A binder for this thioesterase superfamily protein from Bacteroidota faces a mixed surface: nonpolar side chains lie among lysines and loops rich in polar groups. It must cover the greasy parts without stranding polar atoms away from water. All structures and binding outcomes here are inferred by computation, not observed.

Target sequence: MPQSFNLEKLNKMCKNTMMEHLGIEFTEVSEGRLVAKMPIDERTIQPMKRLHGGATMALAESVGSAGSLTLVDPTKYAVLGVEISGSHVGATSGDFVIATGTIQHQGKTSHVWEIRVEDKNGKLISICRLTNRIIPIKSEK

Starting nanobody (VHH): QVQLVETGGGLVQPGGSLRLSCTASGFPAGVAIMTWYRQAPGKQRELVAVIVIVLDETNYTDSVRGRFTISRDNTKNMVYLQMNSLKPEDTAVYYCNVVLSNSWGQGTQVTVSS

Computed backbone of the complex, before any changes:
């Protein structure tokens, strides 16, 4: 049976990880879709005081990886990141960004997510794609 | 250095109980998913139970469901396997492991016999 995920479980997973350090918080979850926010502050800015592109990629990776966990039985399958790519196409003067992940391919052994990162006004900041490998937990020789 | 140490095995009669313990060390960032496997003589190692620690989600192979319980210590990197209603078919060496690890401990022998 598929397990039930909610925002409380998703945000509990952030404790004592990079996600907590960057202030990443999941705000919406539904079938094949996951939303998180991340602040633009001293944790996530680069030396010119703008949002760090790498922090944005960490946000995107977090959304897609957690998203895949909501689509598998985590007692039977592990989710491993394989590749992330992204284009940083906009800037914002706001104090947070919102990442919306949507599943694009849900295979037995791989998931592909699109992650759109926007400011509070809906301006596109980055567009990302994450490929995850879905691996059985069983020991294989 | 990774170490997996299993304890708590022994000889028990059918219908009896045992509690196995597993200590995993050498994981400075902690452990996310732990497993119990067993291997009977002449057979391949088989998965018995899984715990996804951060989610407190568990699962079991069908032959032990309802009889075995995997759990963990709240304050330690220890995982347990409570085995109730033991059957002769449960006789095996039991191993714990961390998911995707290729390191194995020596295991602990469980023998269910009259």
């Amino acid at each position: 049976m598929p397990q039930s995920f909610n925002l409380e479980k998703l945000n509990k997973m952030c404790k004592n990880t990079m996600m907590e350090h960057l202030g990443i918080e999941f705000t919406e979850v539904s079938e094949g879709r996951l939303v998180a926010k991340m602040p633009i502050d001293e944790r996530t800015i680069q030396p010119m005081k703008r949002l760090h592109g790498g922090a944005t990629m960490a946000l995107a990776e977090s959304v897609g990886s957690a998203g895949s966990l909501t689509l598998v039985d985590p007692t039977k399958y592990a989710v491993l990141g394989v590749e992330i790519s992204g284009s940083h196409v906009g800037a914002t003067s706001g104090d947070f960004v919102i990442a919306t992940g949507t599943i694009q391919h849900q295979g037995k052994t791989s998931h592909v997510w699109e992650i759109r990162v926007e400011d509070k006004n809906g301006k596109l900041i980055s567009i990302c794609r994450l490929t995850n490998r879905i691996i059985p937990i069983k020991s294989e020789k | 250095q990774v170490q997996l140490v299993e304890t708590g095995g022994g000889l028990v009669q059918p219908g009896g109980s045992l509690r196995l313990s597993c200590t995993a060390s050498g994981f400075p960032a902690g452990v996310a998913i732990m497993t119990w496997y067993r291997q009977a003589p002449g057979k391949q190692r088989e998965l018995v139970a899984v715990i996804v620690i951060v989610l407190d989600e568990t699962n079991y192979t069908d032959s032990v469901r309802g009889r075995f319980t995997i759990s963990r210590d709240n304050t330690k990197n220890m995982v347990y396997l409570q085995m109730n209603s033991l059957k002769p078919e449960d006789t095996a060496v039991y191993y714990c492991n961390v998911v995707l690890s290729n390191s194995w401990g020596q295991g602990t022998q469980v023998t269910v016999s009259s």

Numbering is sequential along each chain, not by an antibody scheme. Each mutant is made from the incumbent, the best design so far, and its change is kept only if predicted binding improves.

## Mutant 1: position 99

With threonine in place of Val99, should we expect the binder to improve? No, expect a decline. Both side chains rest against the target's Ile137 from CDR3. Threonine keeps valine's shape but trades a methyl for a hydroxyl, which probably suits that hydrocarbon neighbour less well.

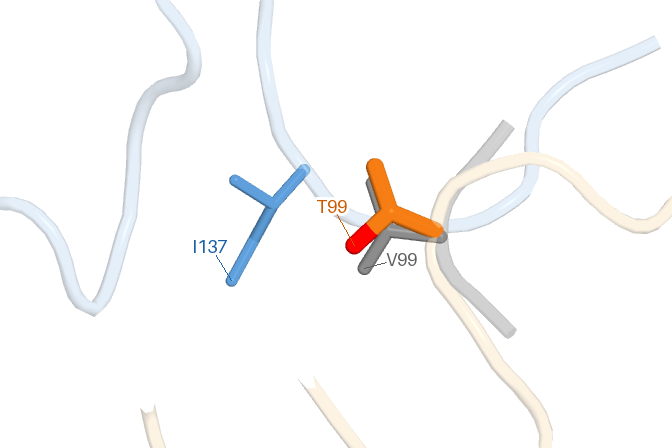
Threonine (orange) in place of Val99 (gray), with the target's Ile137 in blue. Here and below, any dashes link polar atoms that lie close in one sampled model; the text goes by what most predictions agree on, which may be fewer bonds.

## Mutant 2: position 50

What does asparagine in place of Val50 do to binding? It greatly reduces predicted binding. This CDR2 valine lies against the target's Thr75 and Ile137. The mutant cannot be placed reliably on the target, so its contacts are unknown, though a polar amide may be costly to bury here.

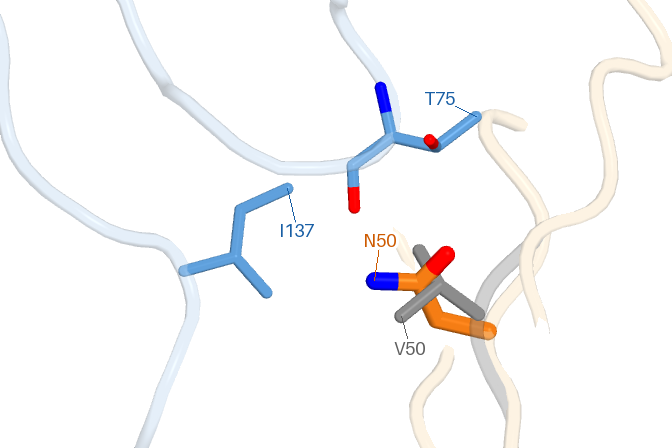
Asparagine in place of Val50, overlaid on the earlier design's pose, with target Thr75 and Ile137.

## Mutant 3: position 55

Is tyrosine in place of Leu55 an upgrade over the incumbent? No, it is a predicted downgrade. In CDR2, leucine meets the target's nonpolar Phe5, Met13 and Pro74. Tyrosine keeps these partners and adds Lys9, suggesting that fit matters more here than reach.

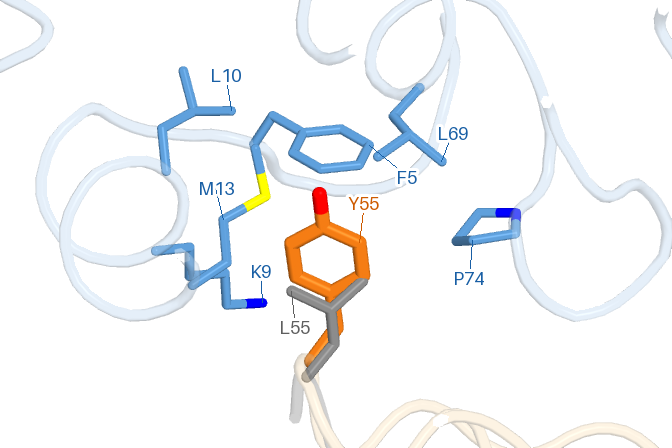
Tyrosine in place of Leu55, with target Phe5, Lys9, Met13 and Pro74.

## Mutant 4: position 59

Suppose we put glutamine in place of Asn59: would that be an upgrade? No, a downgrade is expected. This CDR2 asparagine touches and hydrogen-bonds to the target's Thr75. Glutamine still touches it but loses the bond, perhaps because its amide extends too far. A new hydrogen bond from binder Tyr37 to the backbone of target Lys138 does not compensate.

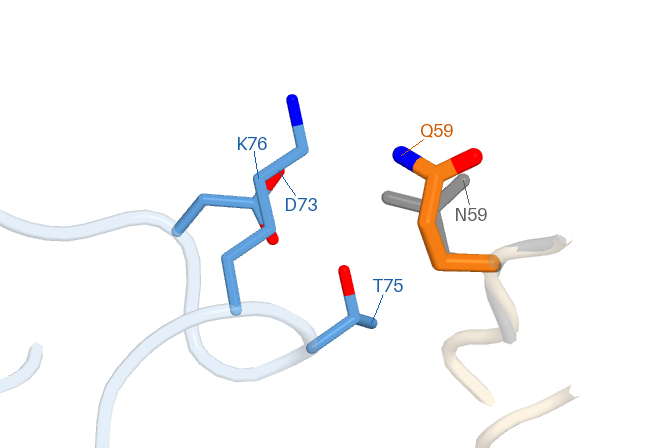
Glutamine in place of Asn59, with target Asp73, Thr75 and Lys76.

## Mutant 5: position 57

Is leucine in place of Glu57 harmful or helpful to the complex? It is predicted to help, and this mutant becomes the incumbent. CDR2 gives up a salt bridge with the target's Lys9 and gains nonpolar contact with Pro74. Water competes strongly for charged groups, so the bridge may be worth less than the new packing.

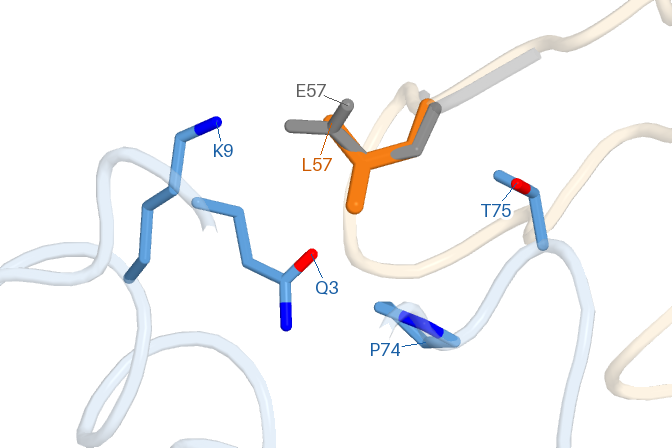
Leucine in place of Glu57, with target Lys9 and Pro74.

## Mutant 6: position 57

If asparagine in place of Leu57 were the only difference from the incumbent, would binding stay the same? No, it is predicted to decrease. Leucine sits against the target's Pro74, whereas asparagine only grazes Gln3, Lys9, Pro74 and Thr75. Lost packing is a plausible cause, though distant contacts shift too, with binder Trp104 leaving target Ser139.

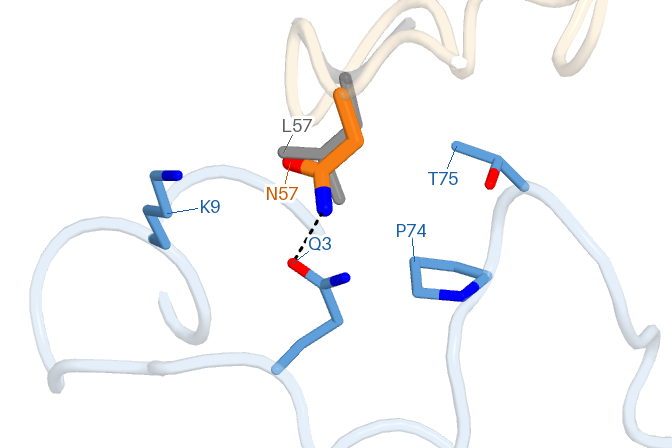
Asparagine in place of Leu57, with target Gln3, Lys9, Pro74 and Thr75.

## Mutant 7: position 55

Should we expect isoleucine in place of Leu55 to improve the binder? No, expect a decline. Isoleucine keeps the target's Phe5 and picks up Lys9, but loses Met13 and Pro74. As the two residues are isomers, this patch appears to need leucine's shape as well as its greasiness.

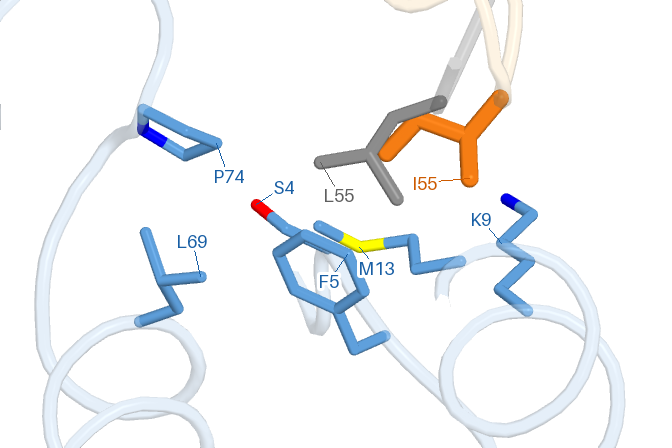
Isoleucine in place of Leu55, with target Phe5, Lys9, Met13 and Pro74.

## Mutant 8: position 54

What is the consequence of tyrosine in place of Val54? Predicted binding is enhanced, and the change joins Leu57 in the incumbent. From CDR2, valine reaches only the target's Met13, while tyrosine spans Met13 and Leu69. The wider nonpolar coverage seems to outweigh the contacts that binder Val50 and Val52 lose with target Thr75 and Pro74, respectively.

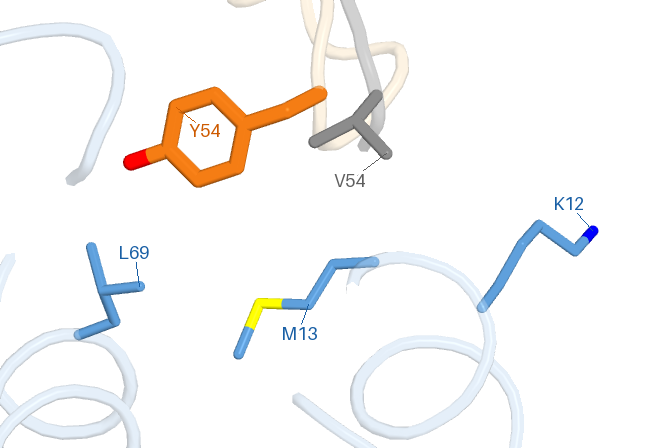
Tyrosine in place of Val54, with target Lys12, Met13 and Leu69.

## Mutant 9: position 57

Is glutamate in place of Leu57 an upgrade now? No, it is a predicted sideways move, and leucine stays. In this incumbent, leucine only brushes the target's Pro74 and nearby residues, while glutamate restores the salt bridge to Lys9. Leucine's earlier advantage may depend on packing that has loosened since binder Tyr54 arrived.

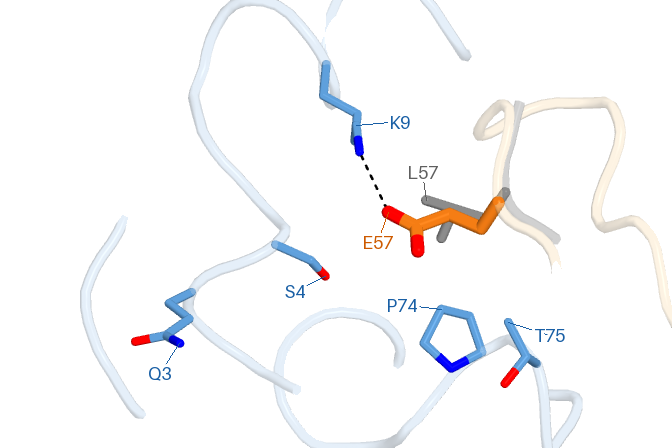
Glutamate in place of Leu57, with target Lys9, Pro74 and Thr75.

## Mutant 10: position 100

Suppose the binder carries glycine in place of Leu100: is that an upgrade? No, it is modelled as a downgrade. Leucine leans on the target's Leu80, and glycine makes no lasting contact. The cost probably comes from lost packing, and perhaps from a more flexible CDR3.

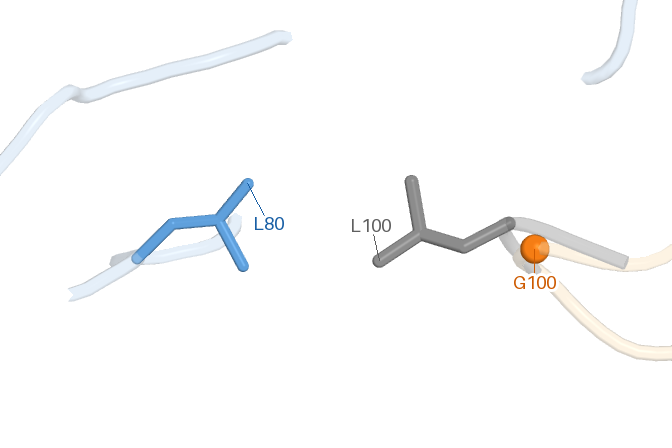
Glycine in place of Leu100, with target Leu80.

## Mutant 11: position 58

Does glutamine in place of Thr58 harm or help the complex? Neither: the prediction is roughly neutral, and threonine stays. Both residues merely skim the target's Thr75, so this CDR2 position seems to contribute little.

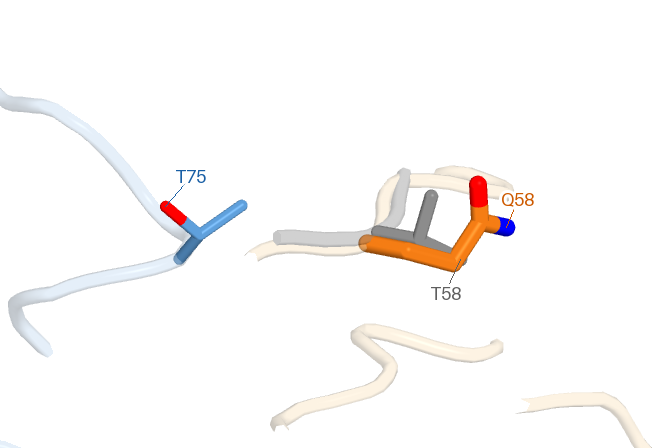
Glutamine in place of Thr58, with target Thr75.

## Mutant 12: position 59

With leucine in place of Asn59 as the only difference, would binding hold steady? No, it is predicted to fall sharply. Leucine touches the target's Thr75 and Lys76, but cannot make asparagine's hydrogen bond to Thr75. Target Ser139 also loses its bond to binder Tyr37 and its contact with Trp104. Glutamine forfeits the Thr75 bond too, which suggests that this bond matters.

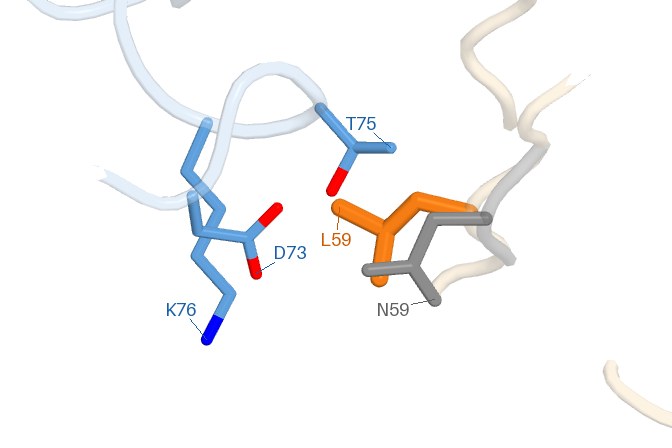
Leucine in place of Asn59, with target Asp73, Thr75 and Lys76.

## Mutant 13: position 52

If we introduce glutamine in place of Val52, should the binder improve? No, expect a steep decline. This CDR2 position switches its contact from the target's Thr75 to Pro74, while binder Tyr54 and Trp104 part from target Leu69 and Ser139. The longer, polar side chain may disturb how the whole binder sits.

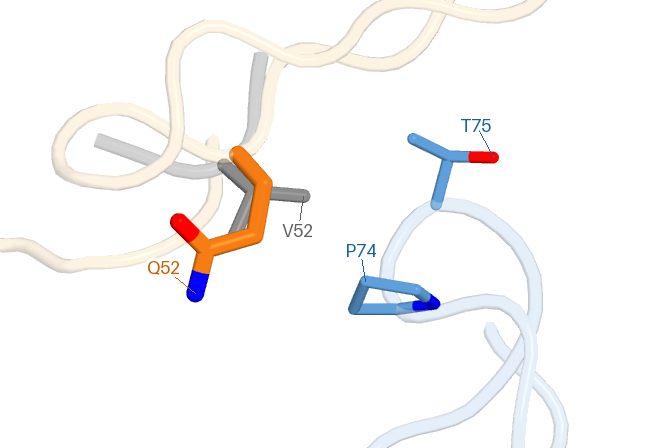
Glutamine in place of Val52, with target Pro74 and Thr75.

## Mutant 14: position 50

How does arginine in place of Val50 affect binding? Predicted binding is greatly reduced. Valine now makes only glancing contact with the target's Thr75 and Ile137. Arginine presses on both and hydrogen-bonds to the backbones of Thr75 and Lys138. However, binder Ile33 loses Ile137, Tyr54 loses Leu69, and Tyr37 loses its bond to Ser139. Together with the asparagine result, this suggests a space suited to something small and nonpolar.

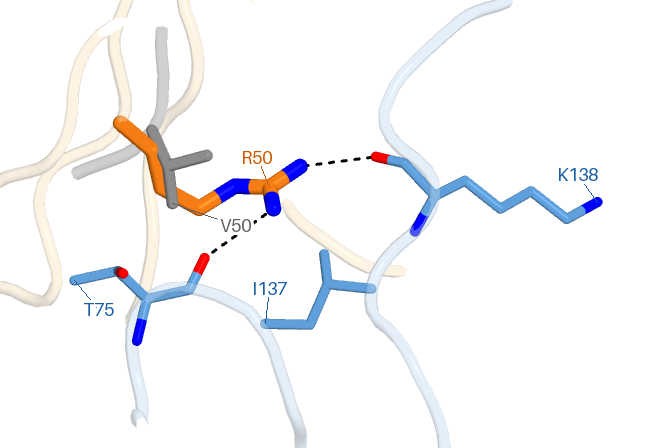
Arginine in place of Val50, with target Thr75, Ile137 and Lys138.

## Mutant 15: position 99

Is phenylalanine in place of Val99 an upgrade over the incumbent? Yes, it is a predicted upgrade, and it is carried forward. Valine touches only the target's Ile137, whereas the ring also covers Ala78, Ile135 and Pro136. Given the threonine result, this patch appears to reward added nonpolar surface.

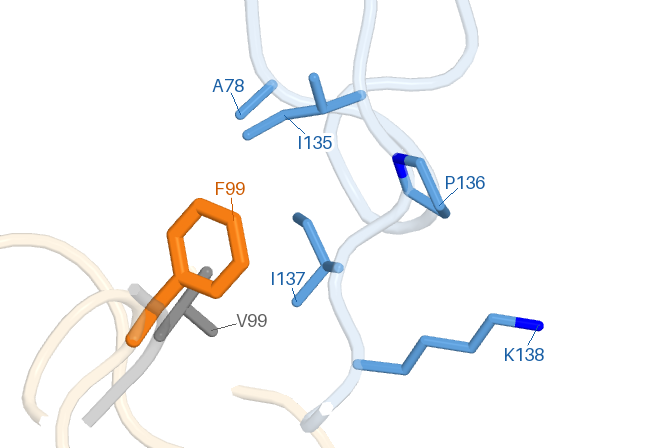
Phenylalanine in place of Val99, with target Ala78, Ile135, Pro136 and Ile137.

## Mutant 16: position 33

Suppose we try tyrosine in place of Ile33: would that be an upgrade? No, the prediction is a downgrade. Either CDR1 residue contacts the target's Ile137, and binder Val50 even regains target Thr75. The contacts do not explain the decline.

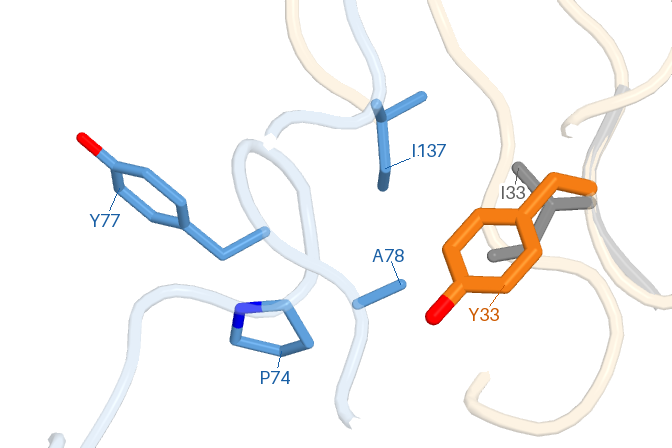
Tyrosine in place of Ile33, with target Pro74, Tyr77, Ala78 and Ile137.

## Mutant 17: position 33

Is valine in place of Ile33 harmful or helpful? Neither: the computed effect is about neutral, and isoleucine stays. The shorter branched side chain still reaches the target's Ile137, which may be enough, although binder Trp104 loses touch with target Ser139.

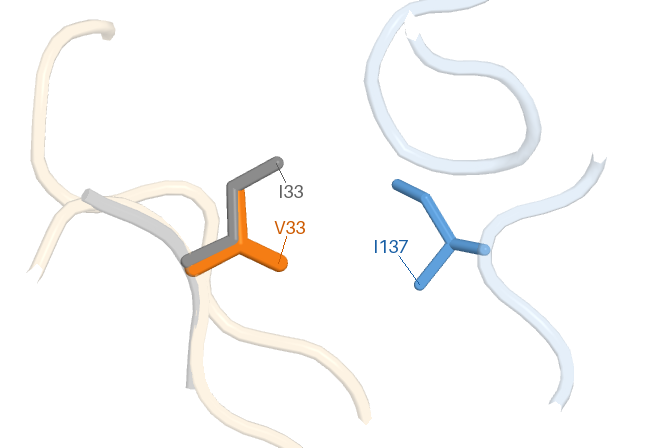
Valine in place of Ile33, with target Ile137.

## What the target wants

The best design has tyrosine in place of Val54, leucine in place of Glu57 and phenylalanine in place of Val99. Its predicted binding is far better than that of the starting nanobody, and its interface is modelled with confidence.

Final sequence: QVQLVETGGGLVQPGGSLRLSCTASGFPAGVAIMTWYRQAPGKQRELVAVIVIYLDLTNYTDSVRGRFTISRDNTKNMVYLQMNSLKPEDTAVYYCNVFLSNSWGQGTQVTVSS

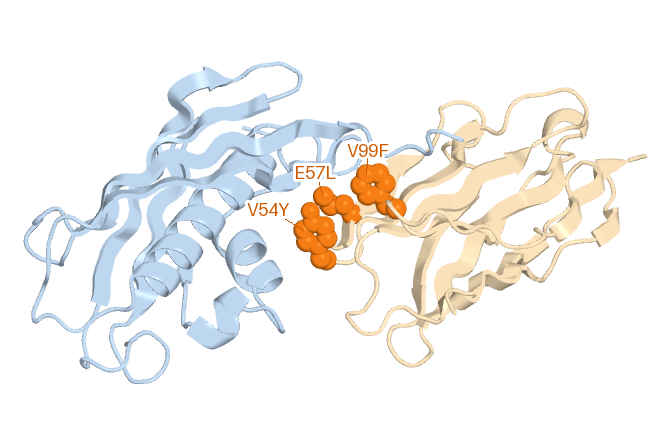
The final complex, with the target pale blue, the binder pale orange and the side chains that differ from the start as orange spheres.

The predictions favor aromatic rings where they reach additional nonpolar surface: binder Tyr54 over the target's Met13 and Leu69, and binder Phe99 over Ala78, Ile135, Pro136 and Ile137. They favor leucine at binder position 55, against the target's Phe5, Met13 and Pro74, and compact nonpolar residues at 33, 50 and 52, around the target's Ile137 and Thr75. Leucine is also preferred to glycine at 100, although its contact is not evident in the final model. At 57, leucine and glutamate fare alike once Tyr54 is present.

Among polar contacts, the predictions favor keeping binder Asn59 bonded to target Thr75. The final model also places framework Tyr37 and Trp104 against target Ser139, and binder Asp56 in a salt bridge with target Lys12, but no mutant tests those positions.

The changes to avoid, by these predictions, are polar or charged replacements for the valines at 50 and 52, small polar residues at 57 and 99, tyrosine at 33 or 55, isoleucine at 55, and anything that sacrifices the hydrogen bond at 59.